Mutating a nanobody against a Streptomyces DUF3618 domain-containing protein

Target, the DUF3618 domain-containing protein or one domain of it: MGDTPRDKDKREKAEPAAESRDAAHRSQEITELEEEAMREAKRGTAESLDRALKAAERAAKLRRDSQT

Starting nanobody, numbered sequentially along the chain: QVQLVESGGGSVQAGGSLRLSCAASGYLSSNAVVGWFRQAPGKEREGVAALSVGDGATYYADSVKGRFTVSLDNAKNTVYLQMNSLKPEDTALYYCAAIDFFRTPGGHVGNYLYWGQGTQVTVSA

Here is the predicted structure of the unmutated complex.
């Protein structure tokens, strides 16, 4: 067990608007996916490379969707 | 921003060799990983080989170990895939992709993802 859950409350809300809450949730999901991509890319197997790419692709899609 | 351009694909008979190139037009950091992927008609895309830019570490799918070699020429900013002892089941569209990792101002890991357009490899029996 090399990691602890990432749902730490550093992002405790001060009751932001619904749009701000959705943006914060997307930002957290992007962060988790990008960290997963690094972890998997460093594991050194073809299967972990596939997982790294899928995580990176999903993060990139979420970033594009949030920039409109 | 980085563009990736693959080249070196073609048709060969089983047992033959090809060398694919993935030229990067732009800077990839020492945290980047460059991977080769392939997709045959009717199949899912699969990882073939990868290289970590910073330390030169390489990784291979079991189906290609001992036959394929990935390498980096830093001076040309180009990653190669040397494919030996090719088999008909290696027939696919081959892509390179680069995942370039960085630290955000908030201390998290981010990445940029770059793709090539792909190069066709056809191996006849």
């Amino acid at each position: 067990m090399g990691d602890t859950p990432r749902d730490k409350d550093k992002r405790e809300k001060a009751e932001p608007a619904a749009e701000s809450r959705d943006a914060a949730h997307r930002s957290q999901e992007i962060t988790e996916l990008e960290e997963e991509a690094m972890r998997e890319a460093k594991r050194g197997t073809a299967e972990s490379l596939d997982r790294a790419l899928k995580a990176a692709e999903r993060a990139a899609k979420l970033r594009r969707d949030s920039q409109t | 921003q980085v563009q990736l351009v693959e080249s070196g694909g073609g048709s060969v008979q089983a047992g033959g060799s090809l060398r694919l190139s993935c030229a990067a037009s732009g800077y990839l950091s020492s945290n980047a990983v460059v991977g080769w992927f392939r997709q045959a008609p009717g199949k899912e895309r699969e990882g073939v080989a990868a290289l970590s830019v910073g330390d030169g570490a390489t990784y291979y799918a079991d189906s290609v170990k001992g036959r394929f070699t990935v390498s980096l020429d830093n001076a040309k900013n180009t990653v190669y895939l040397q494919m030996n002892s090719l088999k008909p089941e290696d027939t696919a569209l081959y892509y390179c992709a680069a995942i370039d990792f960085f630290r955000t101002p908030g201390g998290h890991v981010g990445n940029y993802l770059y793709w090539g357009q792909g190069t066709q490899v056809t191996v006849s029996a």

All structures and binding effects here are model predictions, and experiments might show otherwise.

1. It would seem that I99V left predicted affinity for the target lower. Ile99, in the nanobody's CDR3, had rested against the target's helical Ala52 and Ala56, whereas the valine variant could not be placed with confidence. Valine is one carbon shorter and may have fallen short of these small side chains.

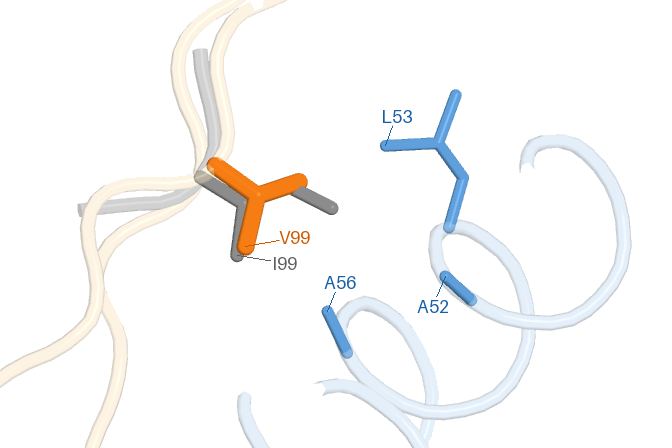
I99V, with the old side chain in gray, the new one in orange, and target residues Ala52, Leu53 and Ala56 in blue. Each close-up shows one of several predicted models, with close polar atoms joined by dashes; some don't hold up in repeat predictions, and the text doesn't count them.

2. Y59R seemed to leave modelled affinity intact. Tyr59 of CDR2 lay against Gly44 in the target's loop. Arginine kept that contact and added a hydrogen bond to the backbone of target Ala41, but the bond brought no evident gain, and the starting design remained the running best.

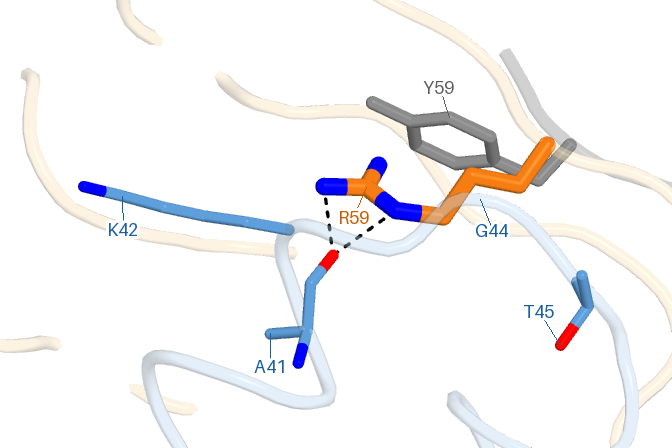
Y59R beside target residues Ala41, Lys42, Gly44 and Thr45.

3. F101S/G110F likely disfavored complex formation, according to the prediction. In CDR3, Phe101 had covered the target's Ala37, Met38 and Ala41, while Gly110 only grazed target Glu34. The variant had no dependable binding arrangement. Serine could have left a hydrophobic patch uncovered, or phenylalanine could have crowded the loop at position 110.

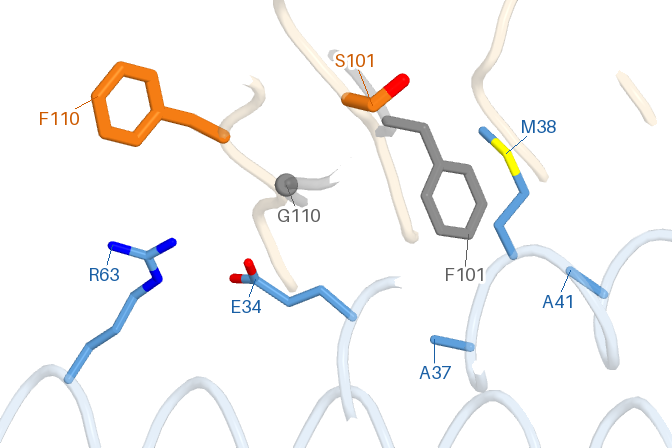
F101S/G110F laid onto the earlier design's pose, with target residues Glu34, Ala37, Met38, Ala41 and Arg63.

4. H108R appeared to leave predicted affinity where it was. Histidine and arginine at this CDR3 position both leaned on the target's Thr31. The added positive charge formed no salt bridge, which may explain the lack of benefit, and the mutation was not kept.

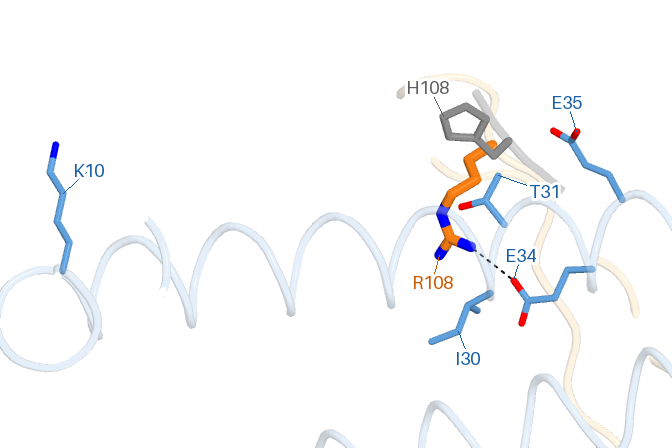
H108R near target residues Thr31, Glu34 and Glu35.

5. A50G/L113F seemed to preserve computed affinity. Removing the methyl group of Ala50 in CDR2 nearly abolished its contact with target Leu49, while Phe113 in CDR3 met the same target residues as leucine had: Leu53, Ala56 and Glu57. Elsewhere, nanobody Val33, Phe37 and Tyr59 gained contacts with target Leu49, Asp50 and Thr45, respectively. Gains and losses may have cancelled, and the running best stood.

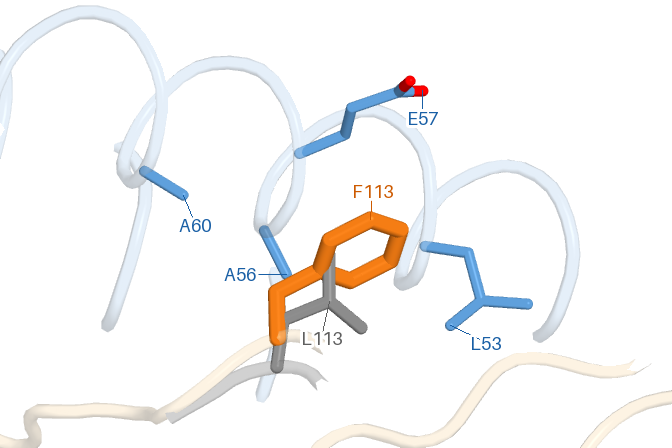
L113F against target residues Leu53, Ala56, Glu57 and Ala60.

6. V109A/G110P was predicted to disfavor complex formation. Val109 of CDR3 had packed against the target's Met38, and the variant's position on the target became uncertain. Alanine offers methionine less nonpolar surface, and proline restricts a backbone that glycine leaves flexible, so either mutation could have been responsible.

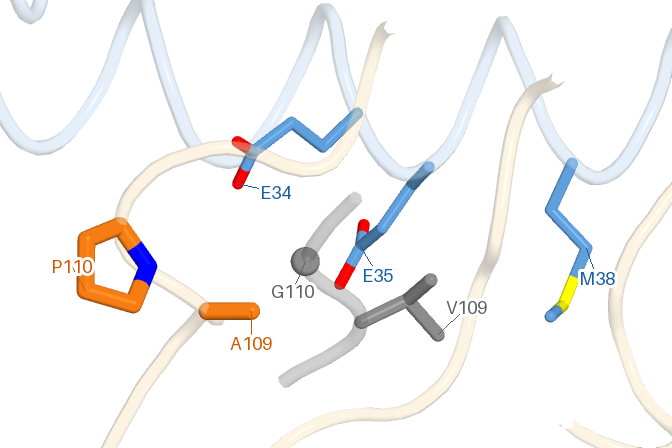
V109A/G110P laid onto the earlier design's pose, near target residues Glu34, Glu35 and Met38.

7. It would seem that A50P/F101M lowered predicted affinity. The nanobody's Ala50 had touched target Leu49, and its Phe101 the patch around target Met38, but no reliable complex emerged with the replacements. Proline may have distorted the strand at the base of CDR2, or flexible methionine may have substituted poorly for a flat ring.

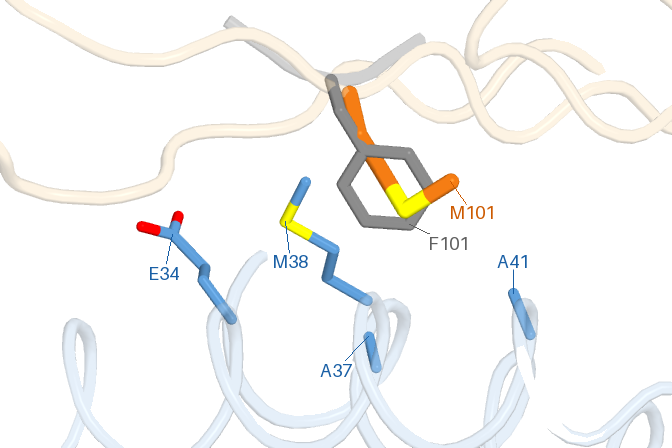
F101M facing target residues Glu34, Ala37, Met38 and Ala41.

8. F101Y/N111Y seemed to diminish modelled affinity sharply. Asn111 of CDR3 had sat against the target's Glu34, and the variant could not be confidently positioned. The mutation at 101 added only a hydroxyl, whereas that at 111 introduced a whole ring. Crowding at 111 is therefore plausible, although the two were not separated.

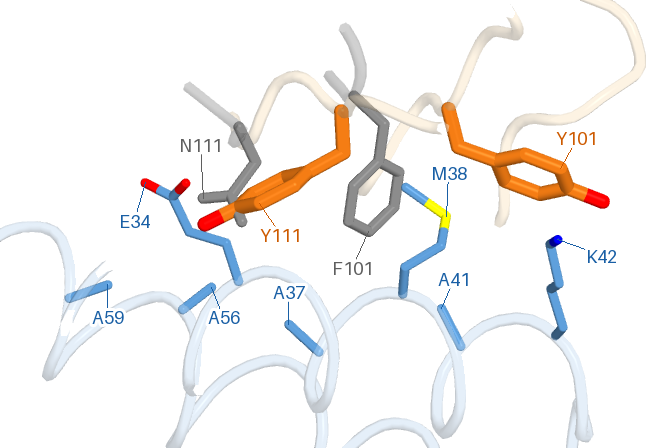
F101Y/N111Y with target residues including Glu34, Ala37, Met38, Ala41 and Ala56.

9. F101Y/G110L likely disfavored the computed complex. Nanobody position 101 again kept a ring, while leucine replaced the glycine that had brushed target Glu34. The binding arrangement was too uncertain to assign the loss, though a hydrophobic side chain at 110 may suit these charged surroundings poorly.

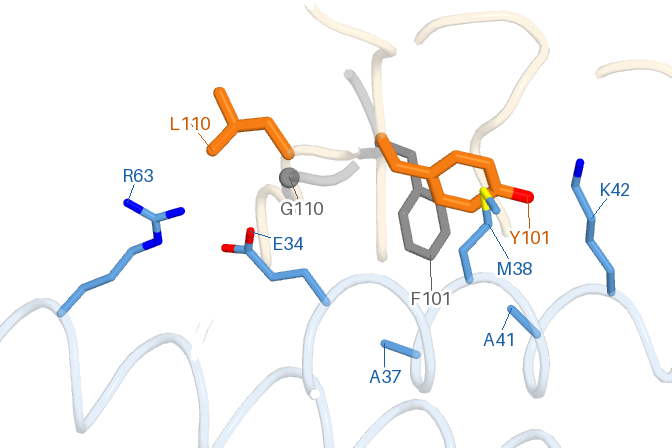
F101Y/G110L with target residues including Glu34, Met38, Ala41 and Arg63.

10. N111S appeared to leave predicted affinity higher, and the variant became the running best. Where the nanobody's asparagine had merely packed against target Glu34, serine hydrogen-bonded to it, and the backbone at 111 bonded to both Glu34 and Arg63 of the target. Nanobody Val109 also gained contact with that glutamate. The smaller side chain probably let the loop settle close enough to form these bonds.

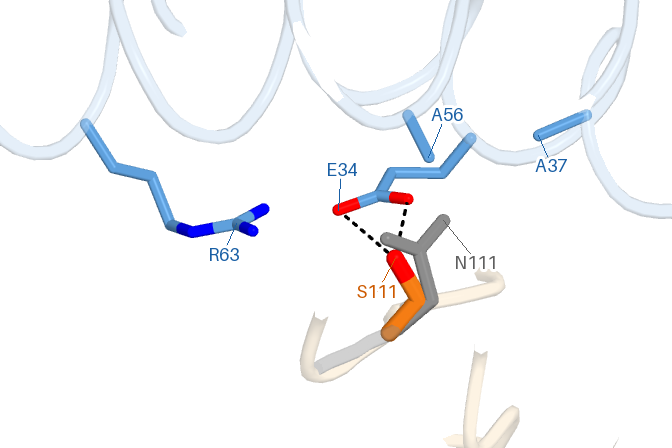
N111S among target residues Glu34, Ala37, Ala56 and Arg63.

11. G110R/L113Y seemed to enhance modelled affinity, and both mutations joined N111S in the running best. Tyr113 kept leucine's contacts with target Ala56 and Glu57 and reached farther along the helix to Ala60. Arg110 packed against target Arg63, despite their like charges. The nanobody's Val33 and Phe37 gained contacts with target Leu49 and Asp50, respectively, and its framework Arg45 formed a salt bridge with that aspartate. In exchange, nanobody Gly47 lost its backbone bond to target Asp50, Ala50 left target Leu49, and Ile99 left target Ala56. The ring's longer reach may have helped, but neither mutation was tested alone.

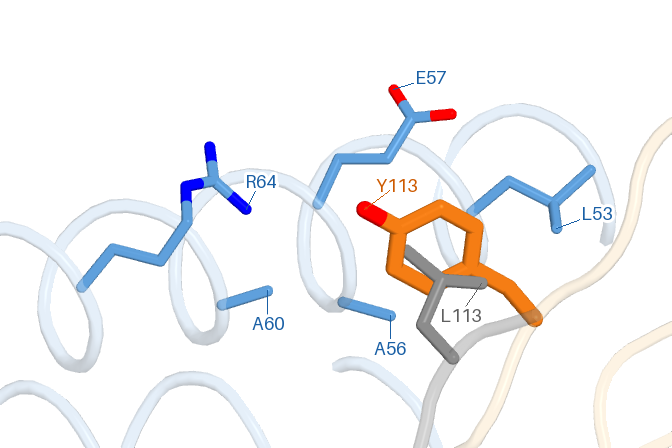
L113Y along target residues Leu53, Ala56, Glu57, Ala60 and Arg64.

12. I99F/R110Y was predicted to disfavor complex formation strongly. The nanobody's Ile99 had now been resting on target Ala52 and Leu53, and its Arg110 on target Arg63. With rings at both positions, no trustworthy placement was found. Phenylalanine may have been too bulky against the helix, and tyrosine may have fitted poorly at 110.

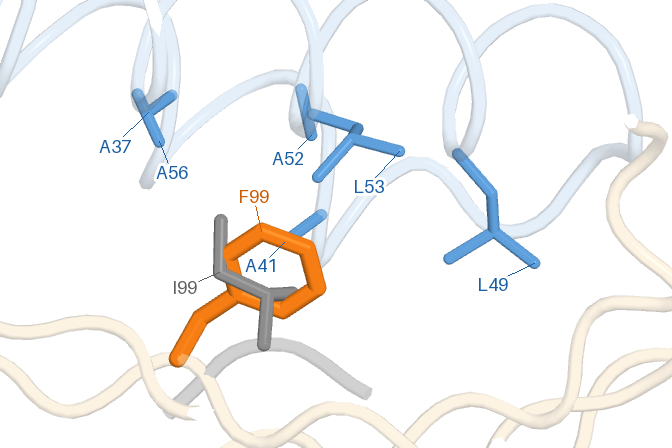
I99F facing target residues including Leu49, Ala52, Leu53 and Ala56.

13. It would seem that Y59N/F101Y raised predicted affinity, and both mutations were carried forward. Tyr59 had lain on the target's Gly44 and Thr45; the shorter asparagine kept Thr45 and hydrogen-bonded to the backbone of target Ala46. Tyr101 retained target Met38 and Ala41 but exchanged Ala37 for Lys42, and nanobody Arg103 gained a salt bridge to target Glu35. The credit cannot be divided. Still, the losses with F101Y in rounds 8 and 9 evidently depended on its partner mutations or on the earlier background.

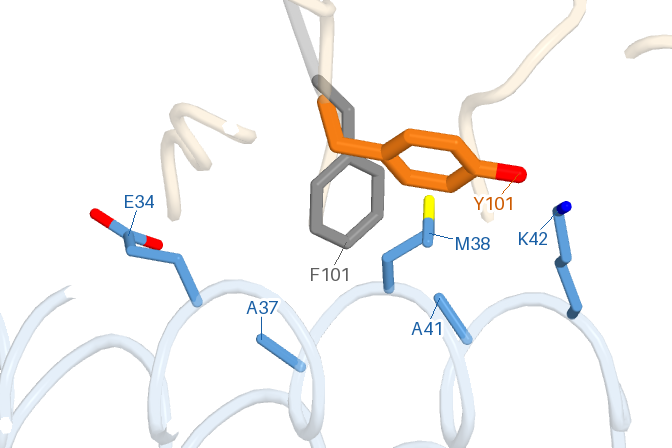
F101Y beside target residues Glu34, Ala37, Met38, Ala41 and Lys42.

14. R110G/Y113L seemed to diminish computed affinity greatly. Restoring the two original CDR3 residues removed the arginine that met target Arg63 and the ring that spanned target Ala56, Glu57 and Ala60, and the complex was no longer confidently modelled. The running best apparently relied on at least one of them.

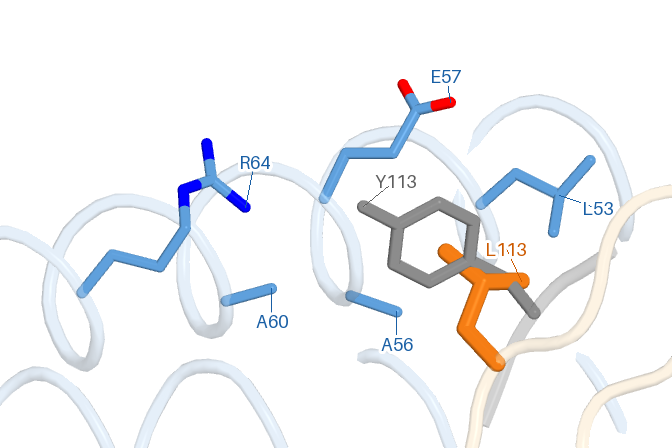
Y113L opposite target residues Leu53, Ala56, Glu57, Ala60 and Arg64.

15. R110S likely left the predicted complex about as favorable as before, and Arg110 stayed in the running best. Serine gave up both the packing and the charge repulsion with target Arg63, and only skimmed target Glu34. The arginine side chain was thus dispensable. This points toward Tyr113 as the important loss in round 14, although glycine's flexibility could also have mattered.

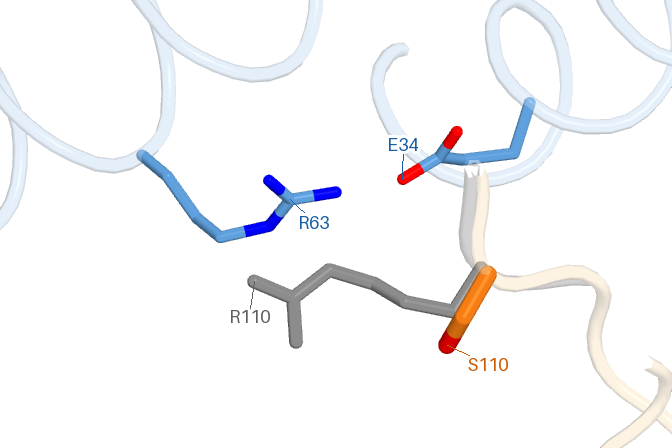
R110S near target residues Glu34 and Arg63.

16. I99L/R103F appeared to leave modelled affinity unchanged, and neither mutation was kept. In CDR3, Leu99 held target Ala52 and Leu53 but lost isoleucine's contact with Leu49. Phe103 traded the salt bridge with target Glu35 for packing on Met38. The new hydrophobic contact may have offset the losses, or the lost contacts may have contributed little.

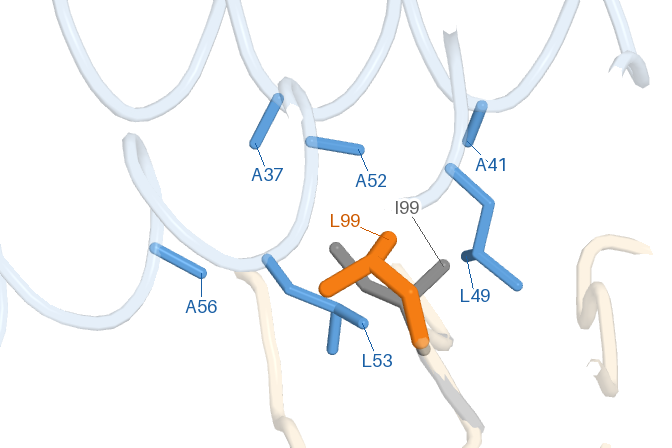
I99L facing target residues including Leu49, Ala52, Leu53 and Ala56.

17. G35T/Y113K seemed to reduce predicted affinity severely, leaving no credible arrangement of the complex. Gly35 of CDR1 had been just within reach of target Leu49, and threonine may have crowded that space. Lysine at nanobody position 113 might in principle pair with target Glu57, but it lacks the broad ring that had also covered Ala56 and Ala60. Either mutation could account for the loss.

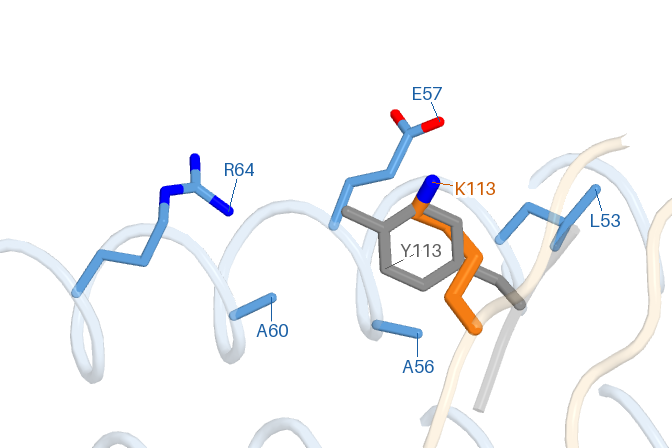
Y113K opposite target residues Leu53, Ala56, Glu57, Ala60 and Arg64.

The best design overall came from round 13 and carried Y59N/F101Y/G110R/N111S/L113Y. It was predicted to bind far better than the starting nanobody, with a confidently modelled interface.

Final nanobody: QVQLVESGGGSVQAGGSLRLSCAASGYLSSNAVVGWFRQAPGKEREGVAALSVGDGATNYADSVKGRFTVSLDNAKNTVYLQMNSLKPEDTALYYCAAIDYFRTPGGHVRSYYYWGQGTQVTVSA

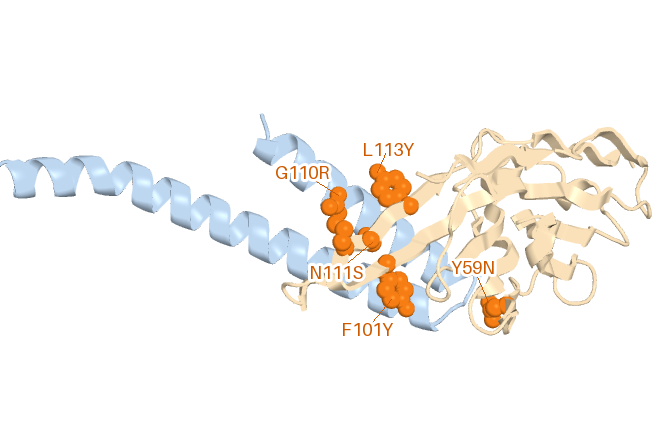
The final complex, with the target in pale blue, the nanobody in pale orange, and the side chains that differ from the start as orange spheres.

For this target, the predictions favor a binder that covers the nonpolar faces of its helices and adds polar contacts around them. The target's Leu49, Ala52 and Leu53 were covered by the nanobody's Val33, Phe37, Ile99 and Trp115. Position 99 appears to need a medium aliphatic side chain, isoleucine or leucine. Aromatic rings are favored at nanobody position 101, over target Met38 and Ala41, and at 113, where tyrosine spanned target Ala56, Glu57 and Ala60.

The clearest polar preference, and the only gain traced to a single mutation, is a small serine at nanobody position 111 that hydrogen-bonds to target Glu34. The final model also paired nanobody Asn59 with the backbone of target Ala46, Arg45 with target Asp50, and Arg103 with target Glu35, though the last bridge seemed replaceable. Nanobody position 108 accepted histidine or arginine, and 110 accepted arginine or serine.

The predictions argue against valine at nanobody position 99. More tentatively, since these were tested only in pairs, they discourage a ring at 99 or 111, loss of the ring at 101 or 113, hydrophobic or aromatic bulk at 110, proline at 50 or 110, a smaller side chain at 109, and a larger one at 35.